User: The target is an RNA-binding protein from an unclassified Bacteroidota bacterium, possibly just one domain of it.

Target sequence: MSDELKLKLLLKMMFREMSLDRRFQETKVYGIWESTVGEAVAKRTQNLRVQNGTLYVSVDSSVLRSELQYAKYRLIRLLNSKMRSDAIKDIVFH

Starting nanobody, numbered sequentially along the chain: DVQLQASGGGSVQAGGSLRLSCVASQNLDDFANVGWYRQVPGSQRERVALIELVVISYAGSVEGRFTISRDNAKNSIYLQMNNLKPEDSAVYYCRAELISAYWGQGTQVTVSS

Structure prediction before any mutation:
């Protein structure tokens, strides 16, 4: 097997691992959301997405959205504490 | 190590009021969920009142009579109990949770007819 072919195979394996790791981090955030905000908030959450360190949260209650917005930086700290990382840099509520 | 100290229990006649306090040794703002549970001998601890991040909830049997609050400046959680009934008699435990859950030692509430 040529050195060029070995390098291409290694790079493919690395990219696959990076994609799986990112997807596991996003799944971890979804699992942590309910334990952080509680069942009542989780039931009102329509959608969660993580992109480039930003958590996008869709809720179906304008009052709840406003309360979550006021708690935004506390919520970032709590989520990252549970994840034992600093993966969440910002949260956008809509 | 996080320590929670519950107090304010006692004996009261039915229809009376009590206020429970729970003081934490660490900043309560570091905990996502705080609340009160109660237990009678021979039963499991049951949820009484919770503050889950920004949402407050109560067990149906105490709704309208009990009020949970927190004062982060005093590192304290409170449970105001009004119109007490004999079935409210129990040991009341405060709880704080982020990654791990921590429990207070409990405070006895006894409501007599």
């Amino acid at each position: 097997m040529s050195d060029e072919l070995k390098l291409k195979l290694l790079l493919k394996m690395m990219f696959r691992e990076m994609s799986l790791d990112r997807r596991f981090q996003e799944t971890k955030v979804y699992g942590i959301w309910e334990s952080t905000v509680g069942e009542a908030v989780a039931k009102r959450t329509q959608n969660l997405r993580v992109q480039n360190g930003t958590l996008y949260v869709s809720v179906d209650s304008s009052v709840l959205r406003s309360e979550l917005q006021y708690a935004k930086y506390r919520l970032i700290r709590l989520l990252n504490s549970k994840m034992r990382s600093d993966a969440i840099k910002d949260i956008v509520f809509h | 190590d996080v320590q929670l100290q519950a107090s304010g229990g006692g004996s009261v006649q039915a229809g009376g009021s009590l206020r429970l306090s729970c003081v934490a040794s660490q900043n309560l703002d570091d905990f996502a969920n705080v609340g009160w549970y109660r237990q009678v001998p021979g039963s499991q601890r049951e949820r009484v009142a919770l503050i889950e991040l920004v949402v407050i909830s109560y067990a149906g049997s105490v709704e309208g009579r009990f009020t949970i609050s927190r004062d982060n400046a005093k590192n304290s959680i409170y449970l105001q109990m009004n119109n007490l009934k004999p079935e409210d008699s129990a040991v009341y435990y405060c709880r704080a949770e982020l990654i791990s859950a921590y429990w207070g030692q409990g405070t006895q509430v006894t409501v007599s007819s």

Model: All structures and effects on binding here are computed, so they are presumably reasonable guesses, but none is a measurement.

User: The first trial is L53E. The binder's Leu53, in CDR2, rests against the target's Val37 and Leu75. Is this predicted to give the target a stronger partner than the starting design, our template?

Model: No, a far weaker one, with no reliable predicted placement. Burying a carboxylate against two hydrophobic side chains is probably too costly.

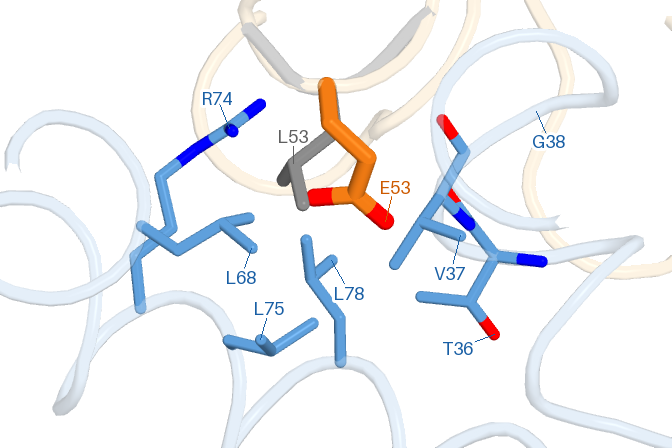
L53E laid onto the earlier pose near target Val37 and Leu75, with the old side chain gray, the new one orange and target residues blue. These views use one predicted model apiece and draw its polar contacts as dashes; the discussion ignores those that don't recur across predictions.

User: Asp30 in CDR1 forms a salt bridge with the target's Arg77. Does D30S weaken or strengthen the association?

Model: It is predicted to do neither, so the template stays. Ser30 only grazes target Leu78, and the backbone of binder Asp29 loses its hydrogen bond to Arg77. These links seem dispensable, perhaps because water competes for them.

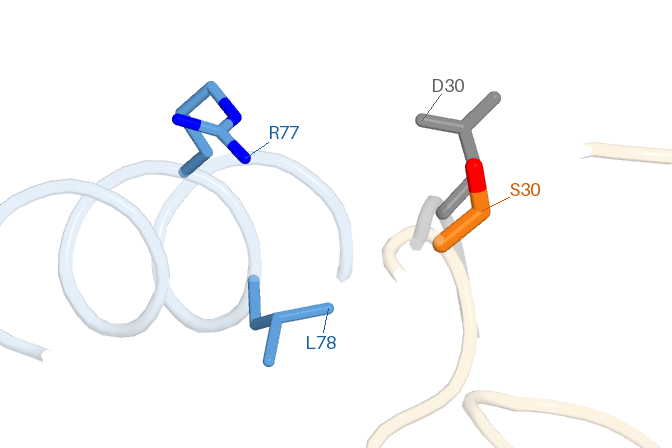
D30S with target Arg77 and Leu78.

User: Ala32 in CDR1 sits against the target's Thr36. How does A32G stack up against the template?

Model: Far behind in predicted binding, with no dependable pose. Glycine removes the methyl group and may also loosen the loop.

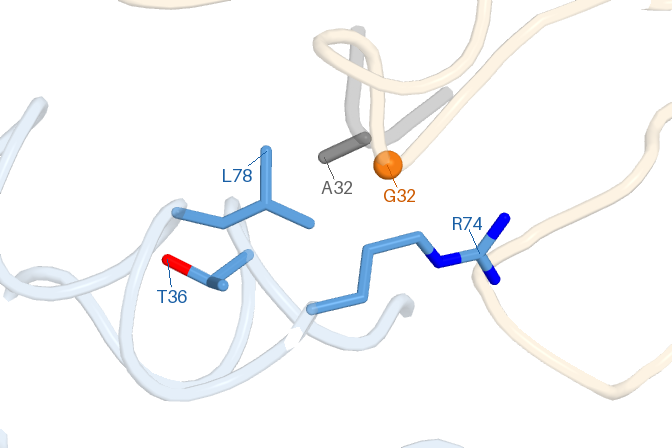
A32G with target Thr36, Arg74 and Leu78.

User: Leu28 in CDR1 just brushes the target's Arg74. Could you check whether L28W makes a stronger partner?

Model: Yes, it is predicted to, and it becomes the template. Trp28 also just brushes Arg74, so the contacts don't explain the gain. The larger ring might steady CDR1.

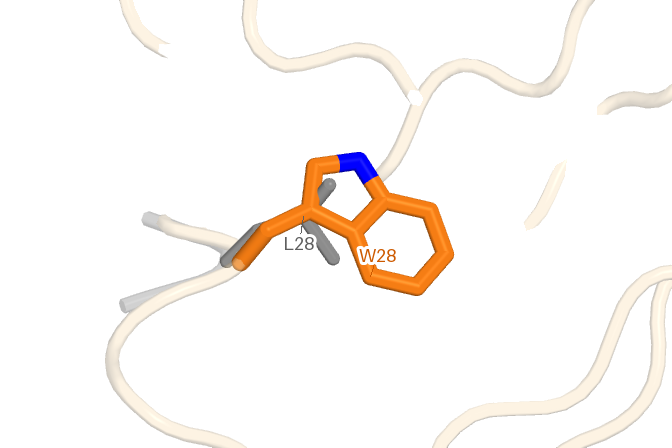
L28W, with no target residue close enough to be drawn.

User: Next come F31L and L98F together. Phe31 in CDR1 hydrogen-bonds through its backbone to target Arg74. Leu98 in CDR3 lies against target Leu78 and Lys82, with a backbone hydrogen bond to the latter. Does the pair weaken or strengthen binding?

Model: It weakens predicted binding greatly, leaving no trustworthy pose. Leu31 may support its loop poorly, or Phe98 may crowd the target, but the effects can't be separated.

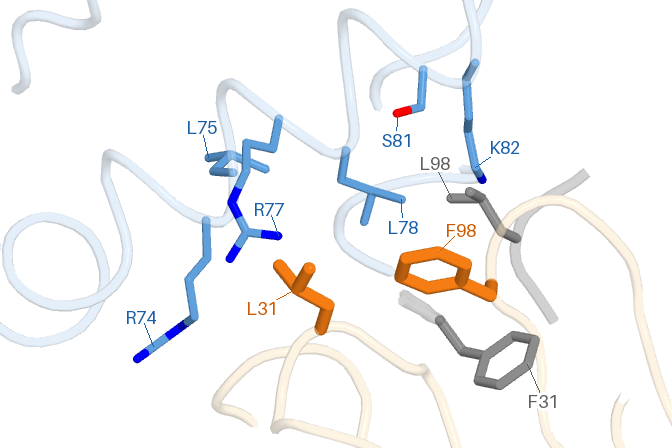
F31L and L98F with target Arg74, Leu78 and Lys82.

User: In the template, Leu53 touches target Val37 and Leu75, and its backbone bonds to Arg74. Leu98 still meets Leu78 and Lys82. How does L53V with L98Y compare?

Model: Behind, in the predictions. Val53 keeps only Leu75, and Tyr98 only the backbone bond to Lys82. Binder Glu97 gains a salt bridge to Lys82, but binder Ile99 loses contact with that lysine, and Asp29 loses its bond to target Arg77. Poorer packing at either substituted position could be responsible.

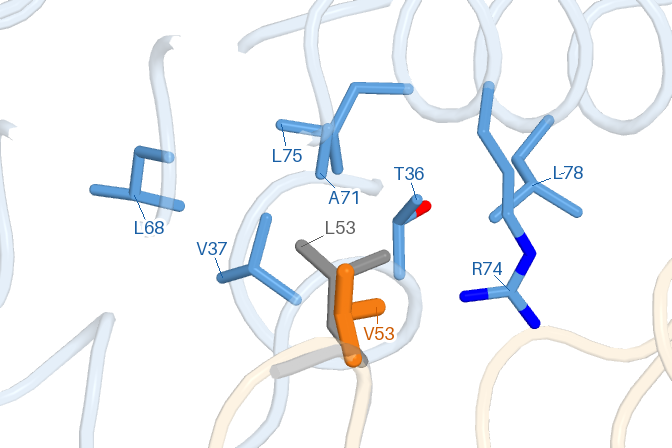
L53V with target Val37, Arg74 and Leu75.

User: Does L53I alone, replacing that same leucine beside target Val37, Arg74 and Leu75, give a stronger partner?

Model: No, a weaker one is predicted. Ile53 retains only Leu75, while binder Glu52 and Val55 come away from target Gly38 and Ala40. Branching nearer the backbone may shift CDR2.

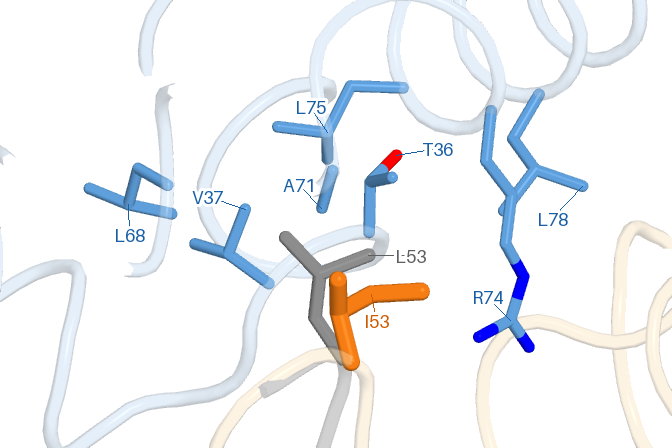
L53I with target Val37, Arg74 and Leu75.

User: Phe31 contacts target Arg74 through its backbone. Does F31W weaken or strengthen the association?

Model: It weakens it sharply in the prediction, and the binder's placement becomes uncertain. Tryptophan has the same backbone, so its bigger ring probably disturbs the loop or its fit.

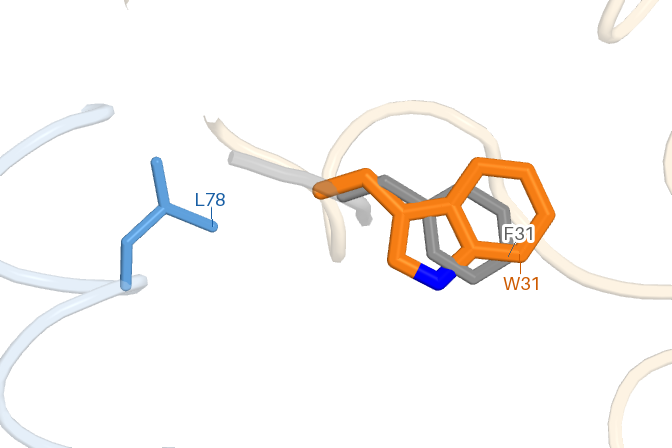
F31W with target Leu78.

User: How does L98H stack up, given Leu98's packing against target Leu78 and Lys82 and its backbone bond to Lys82?

Model: Ahead in predicted binding, so it is carried forward. His98 keeps those contacts and adds hydrogen bonds to target Ser81 and the backbone of Leu78. Its compact ring appears to pack while also satisfying nearby polar groups.

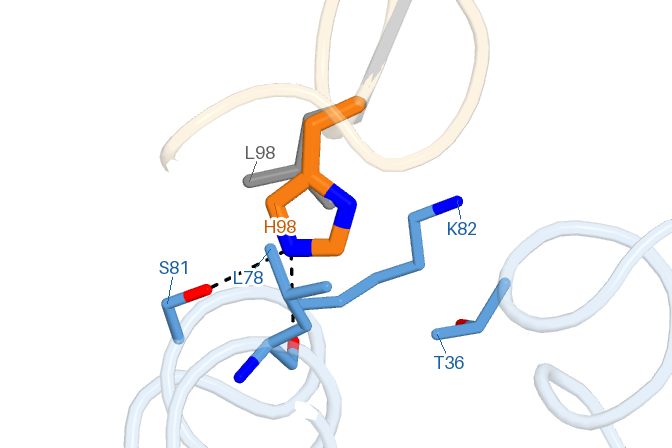
L98H with target Leu78, Ser81 and Lys82.

User: Now N33R with L53I. Asn33 in CDR1 hydrogen-bonds to the backbone of target Ser35, and Leu53 still contacts Val37, Arg74 and Leu75. Is this a stronger partner?

Model: Yes, according to the prediction, and both substitutions enter the template. Arg33 keeps the Ser35 bond. Ile53 again holds only Leu75, and the binder's contacts with target Gly38 and Ala40 fall away. L53I alone hurt an earlier template, which hints that arginine helps, but N33R isn't isolated and the contacts show no clear gain.

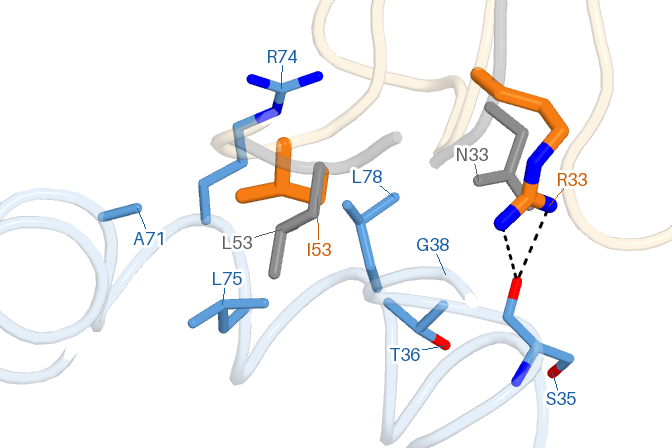
N33R and L53I with target Ser35, Arg74 and Leu75.

User: Glu52 in CDR2 now only skims the target's Val37 and Gly38. Does E52T weaken or strengthen binding?

Model: It weakens modelled binding greatly, with no convincing pose. Such light contacts don't explain that. Glu52 may help shape the binder's own surface.

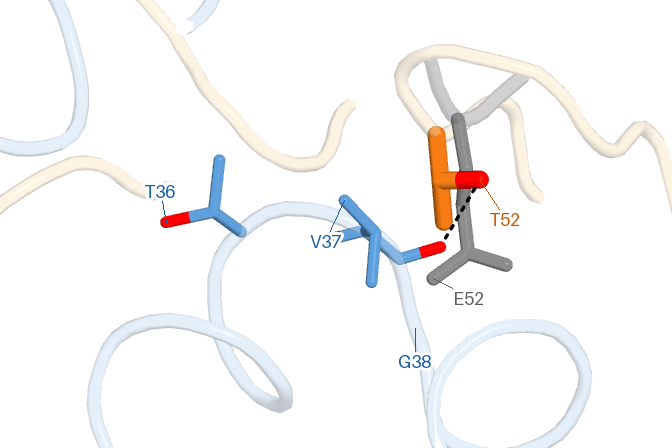
E52T with target Thr36, Val37 and Gly38.

User: Ile53 leans on target Leu75, while His98 packs and hydrogen-bonds at Leu78, Ser81 and Lys82. How does I53T with H98M compare?

Model: Far behind in the prediction, without a reliable placement. Threonine brings a hydroxyl to a hydrophobic patch, and methionine can't reproduce histidine's side-chain hydrogen bonds. Either could matter.

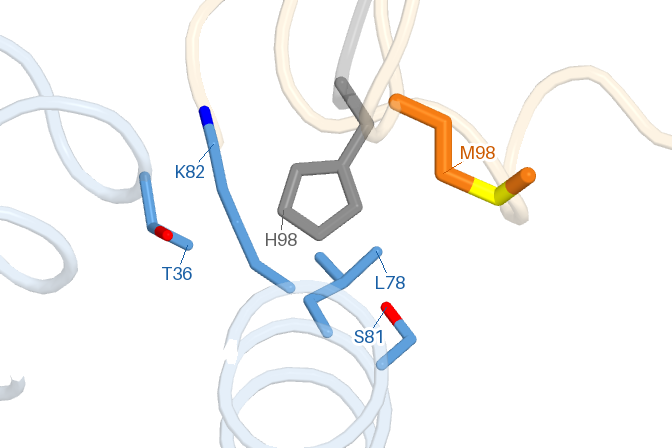
H98M laid onto the earlier pose, with target Leu78, Ser81 and Lys82.

User: Trp28 makes only glancing contact with target Arg74. Would W28R give a stronger partner?

Model: No, a much weaker one is predicted. Arg28 finds no steady contact, and the interface rearranges. Binder Asp29 gains a salt bridge to target Arg77, and Ala32 moves from target Thr36 to Leu78. Phe31 loses its bond to Arg74, His98 loses its bond to Leu78, and Arg33 nears the like charge of target Lys82. Hydrophobic bulk at position 28 may help keep CDR1 in place.

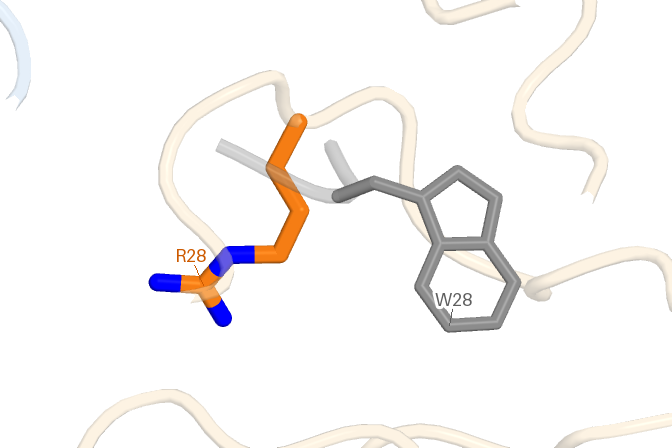
W28R with the old binder laid onto the new pose and no target residue close enough to be drawn.

User: Arg33 bonds to the backbone of target Ser35, and Ile53 touches Leu75. Does R33Y with I53L weaken or strengthen the association?

Model: It weakens the predicted association markedly. Tyr33 bonds to the backbones of Ser35 and Thr36 and lies against Thr36, while Leu53 regains Val37. However, binder Ala32 loses Thr36 and Val54 loses target Leu68. Leucine served well earlier, so tyrosine displacing Ala32 is a plausible but unproven cause.

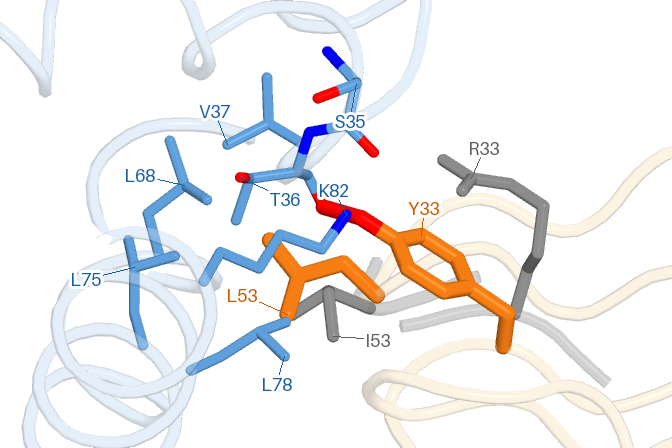
R33Y and I53L with target Ser35, Thr36, Val37 and Leu75.

User: How does F31Y with R33L stack up? Phe31's backbone bonds to target Arg74, and Arg33 to the backbone of Ser35.

Model: Far behind in computed binding. Both bonds disappear, with Tyr31 only grazing Arg74 and Leu33 resting against target Gly38. Binder Glu52 gains a bond to the backbone of target Glu39 and Ile53 reaches Val37, but Ile99 leaves Lys82. The lost hydrogen bonds may be the problem, though neither substitution is isolated.

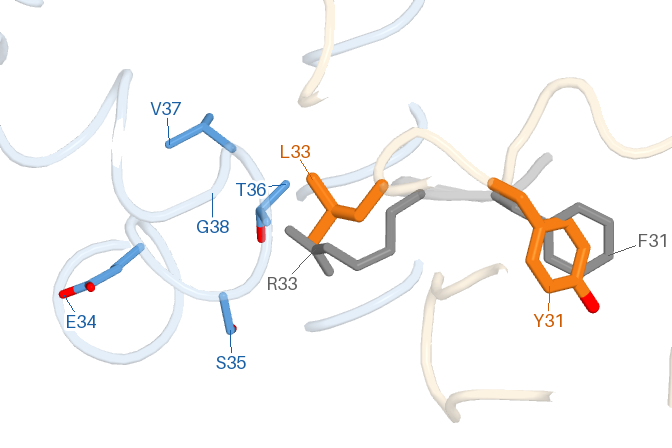
F31Y and R33L with target Ser35, Thr36 and Gly38.

User: His98 contacts target Leu78, Ser81 and Lys82. Does H98R make a stronger partner?

Model: No, a far weaker one in the prediction. Arg98 merely brushes Ser81 and Lys82, and binder Ile99 loses Lys82 too. A long, positive side chain probably fits badly beside that lysine.

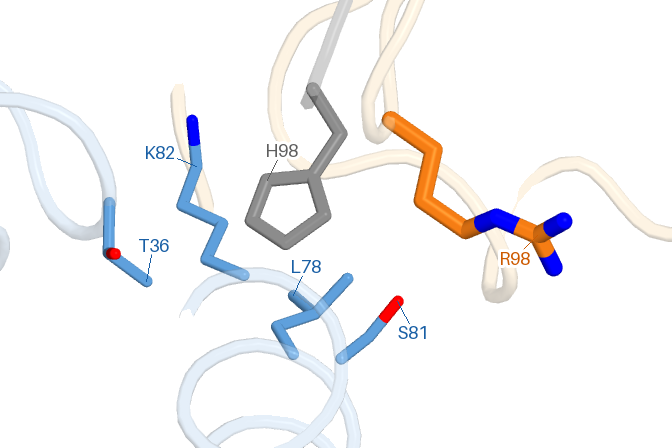
H98R with target Leu78, Ser81 and Lys82.

User: Does R33T, replacing the arginine that bonds to target Ser35, weaken or strengthen binding?

Model: It is predicted to weaken it. Thr33 makes no lasting contact with the target, probably because it can't reach the Ser35 backbone as asparagine and arginine do.

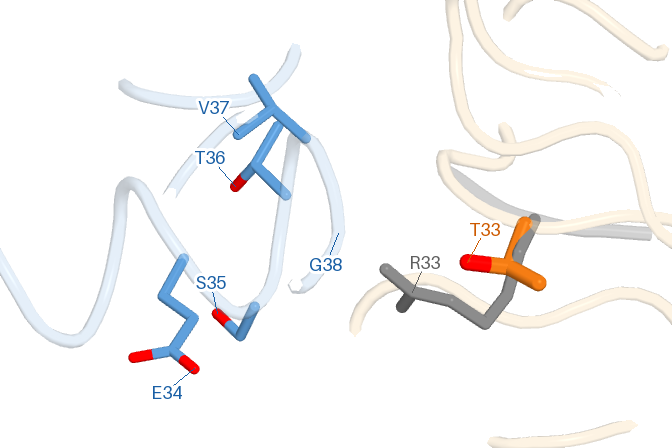
R33T with target Glu34, Ser35 and Thr36.

User: Ile53 sits against target Leu75, and His98 engages Leu78, Ser81 and Lys82. How does I53F with H98L compare?

Model: Far behind in predicted binding, with no credible pose. Leu98 gives up histidine's extra hydrogen bonds, but earlier designs docked with it. That suggests Phe53 is too bulky, although it isn't tested alone.

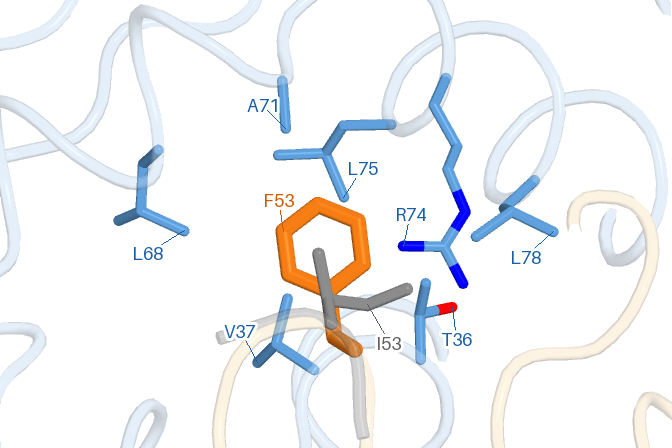
I53F with target Val37, Arg74 and Leu75.

User: Which design is best overall, and what does this target want?

Model: The best carries L28W, N33R, L53I and L98H. It is predicted to bind far better than the start, with moderate confidence in its interface.

Final sequence: DVQLQASGGGSVQAGGSLRLSCVASQNWDDFARVGWYRQVPGSQRERVALIEIVVISYAGSVEGRFTISRDNAKNSIYLQMNNLKPEDSAVYYCRAEHISAYWGQGTQVTVSS

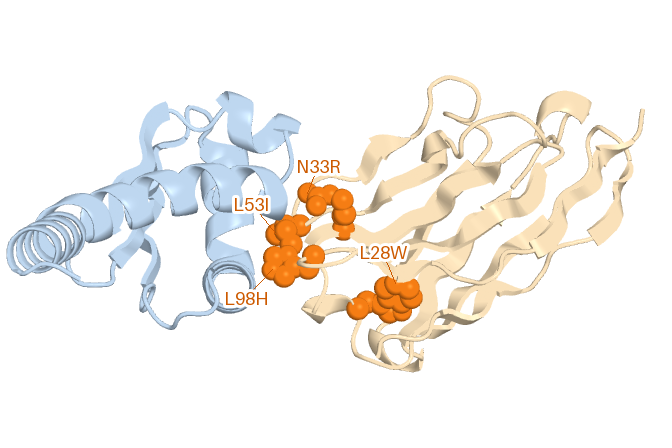
The whole final complex, with the target pale blue, the binder pale orange and the side chains that differ from the start as orange spheres.

The predictions favor a binder that meets this mostly helical surface with all three CDRs. In CDR1, Asp29 and the backbone of Phe31 hold target Arg74, Ala32 fits against Thr36, and position 33 suits a hydrogen-bond donor that reaches the Ser35 backbone, with arginine in the best design. Asp30's salt bridge appears optional. Tryptophan at 28, phenylalanine at 31 and glutamate at 52 seem worth keeping despite little side-chain contact with the target.

In CDR2, the predictions favor a medium-sized aliphatic residue at 53 against target Leu75. Leucine wins the only direct comparison, though isoleucine accompanies Arg33 in the best design. Val54 adds packing against target Glu67 and Leu68. In CDR3, histidine at 98 combines packing and hydrogen bonding at target Leu78, Ser81 and Lys82, with Ile99 alongside.

The predictions argue against glutamate at 53, arginine at 28 or 98, tryptophan at 31, glycine at 32, and threonine at 33 or 52. Phenylalanine at 53, and phenylalanine or tyrosine at 98, also look unpromising, though that evidence comes only from paired substitutions.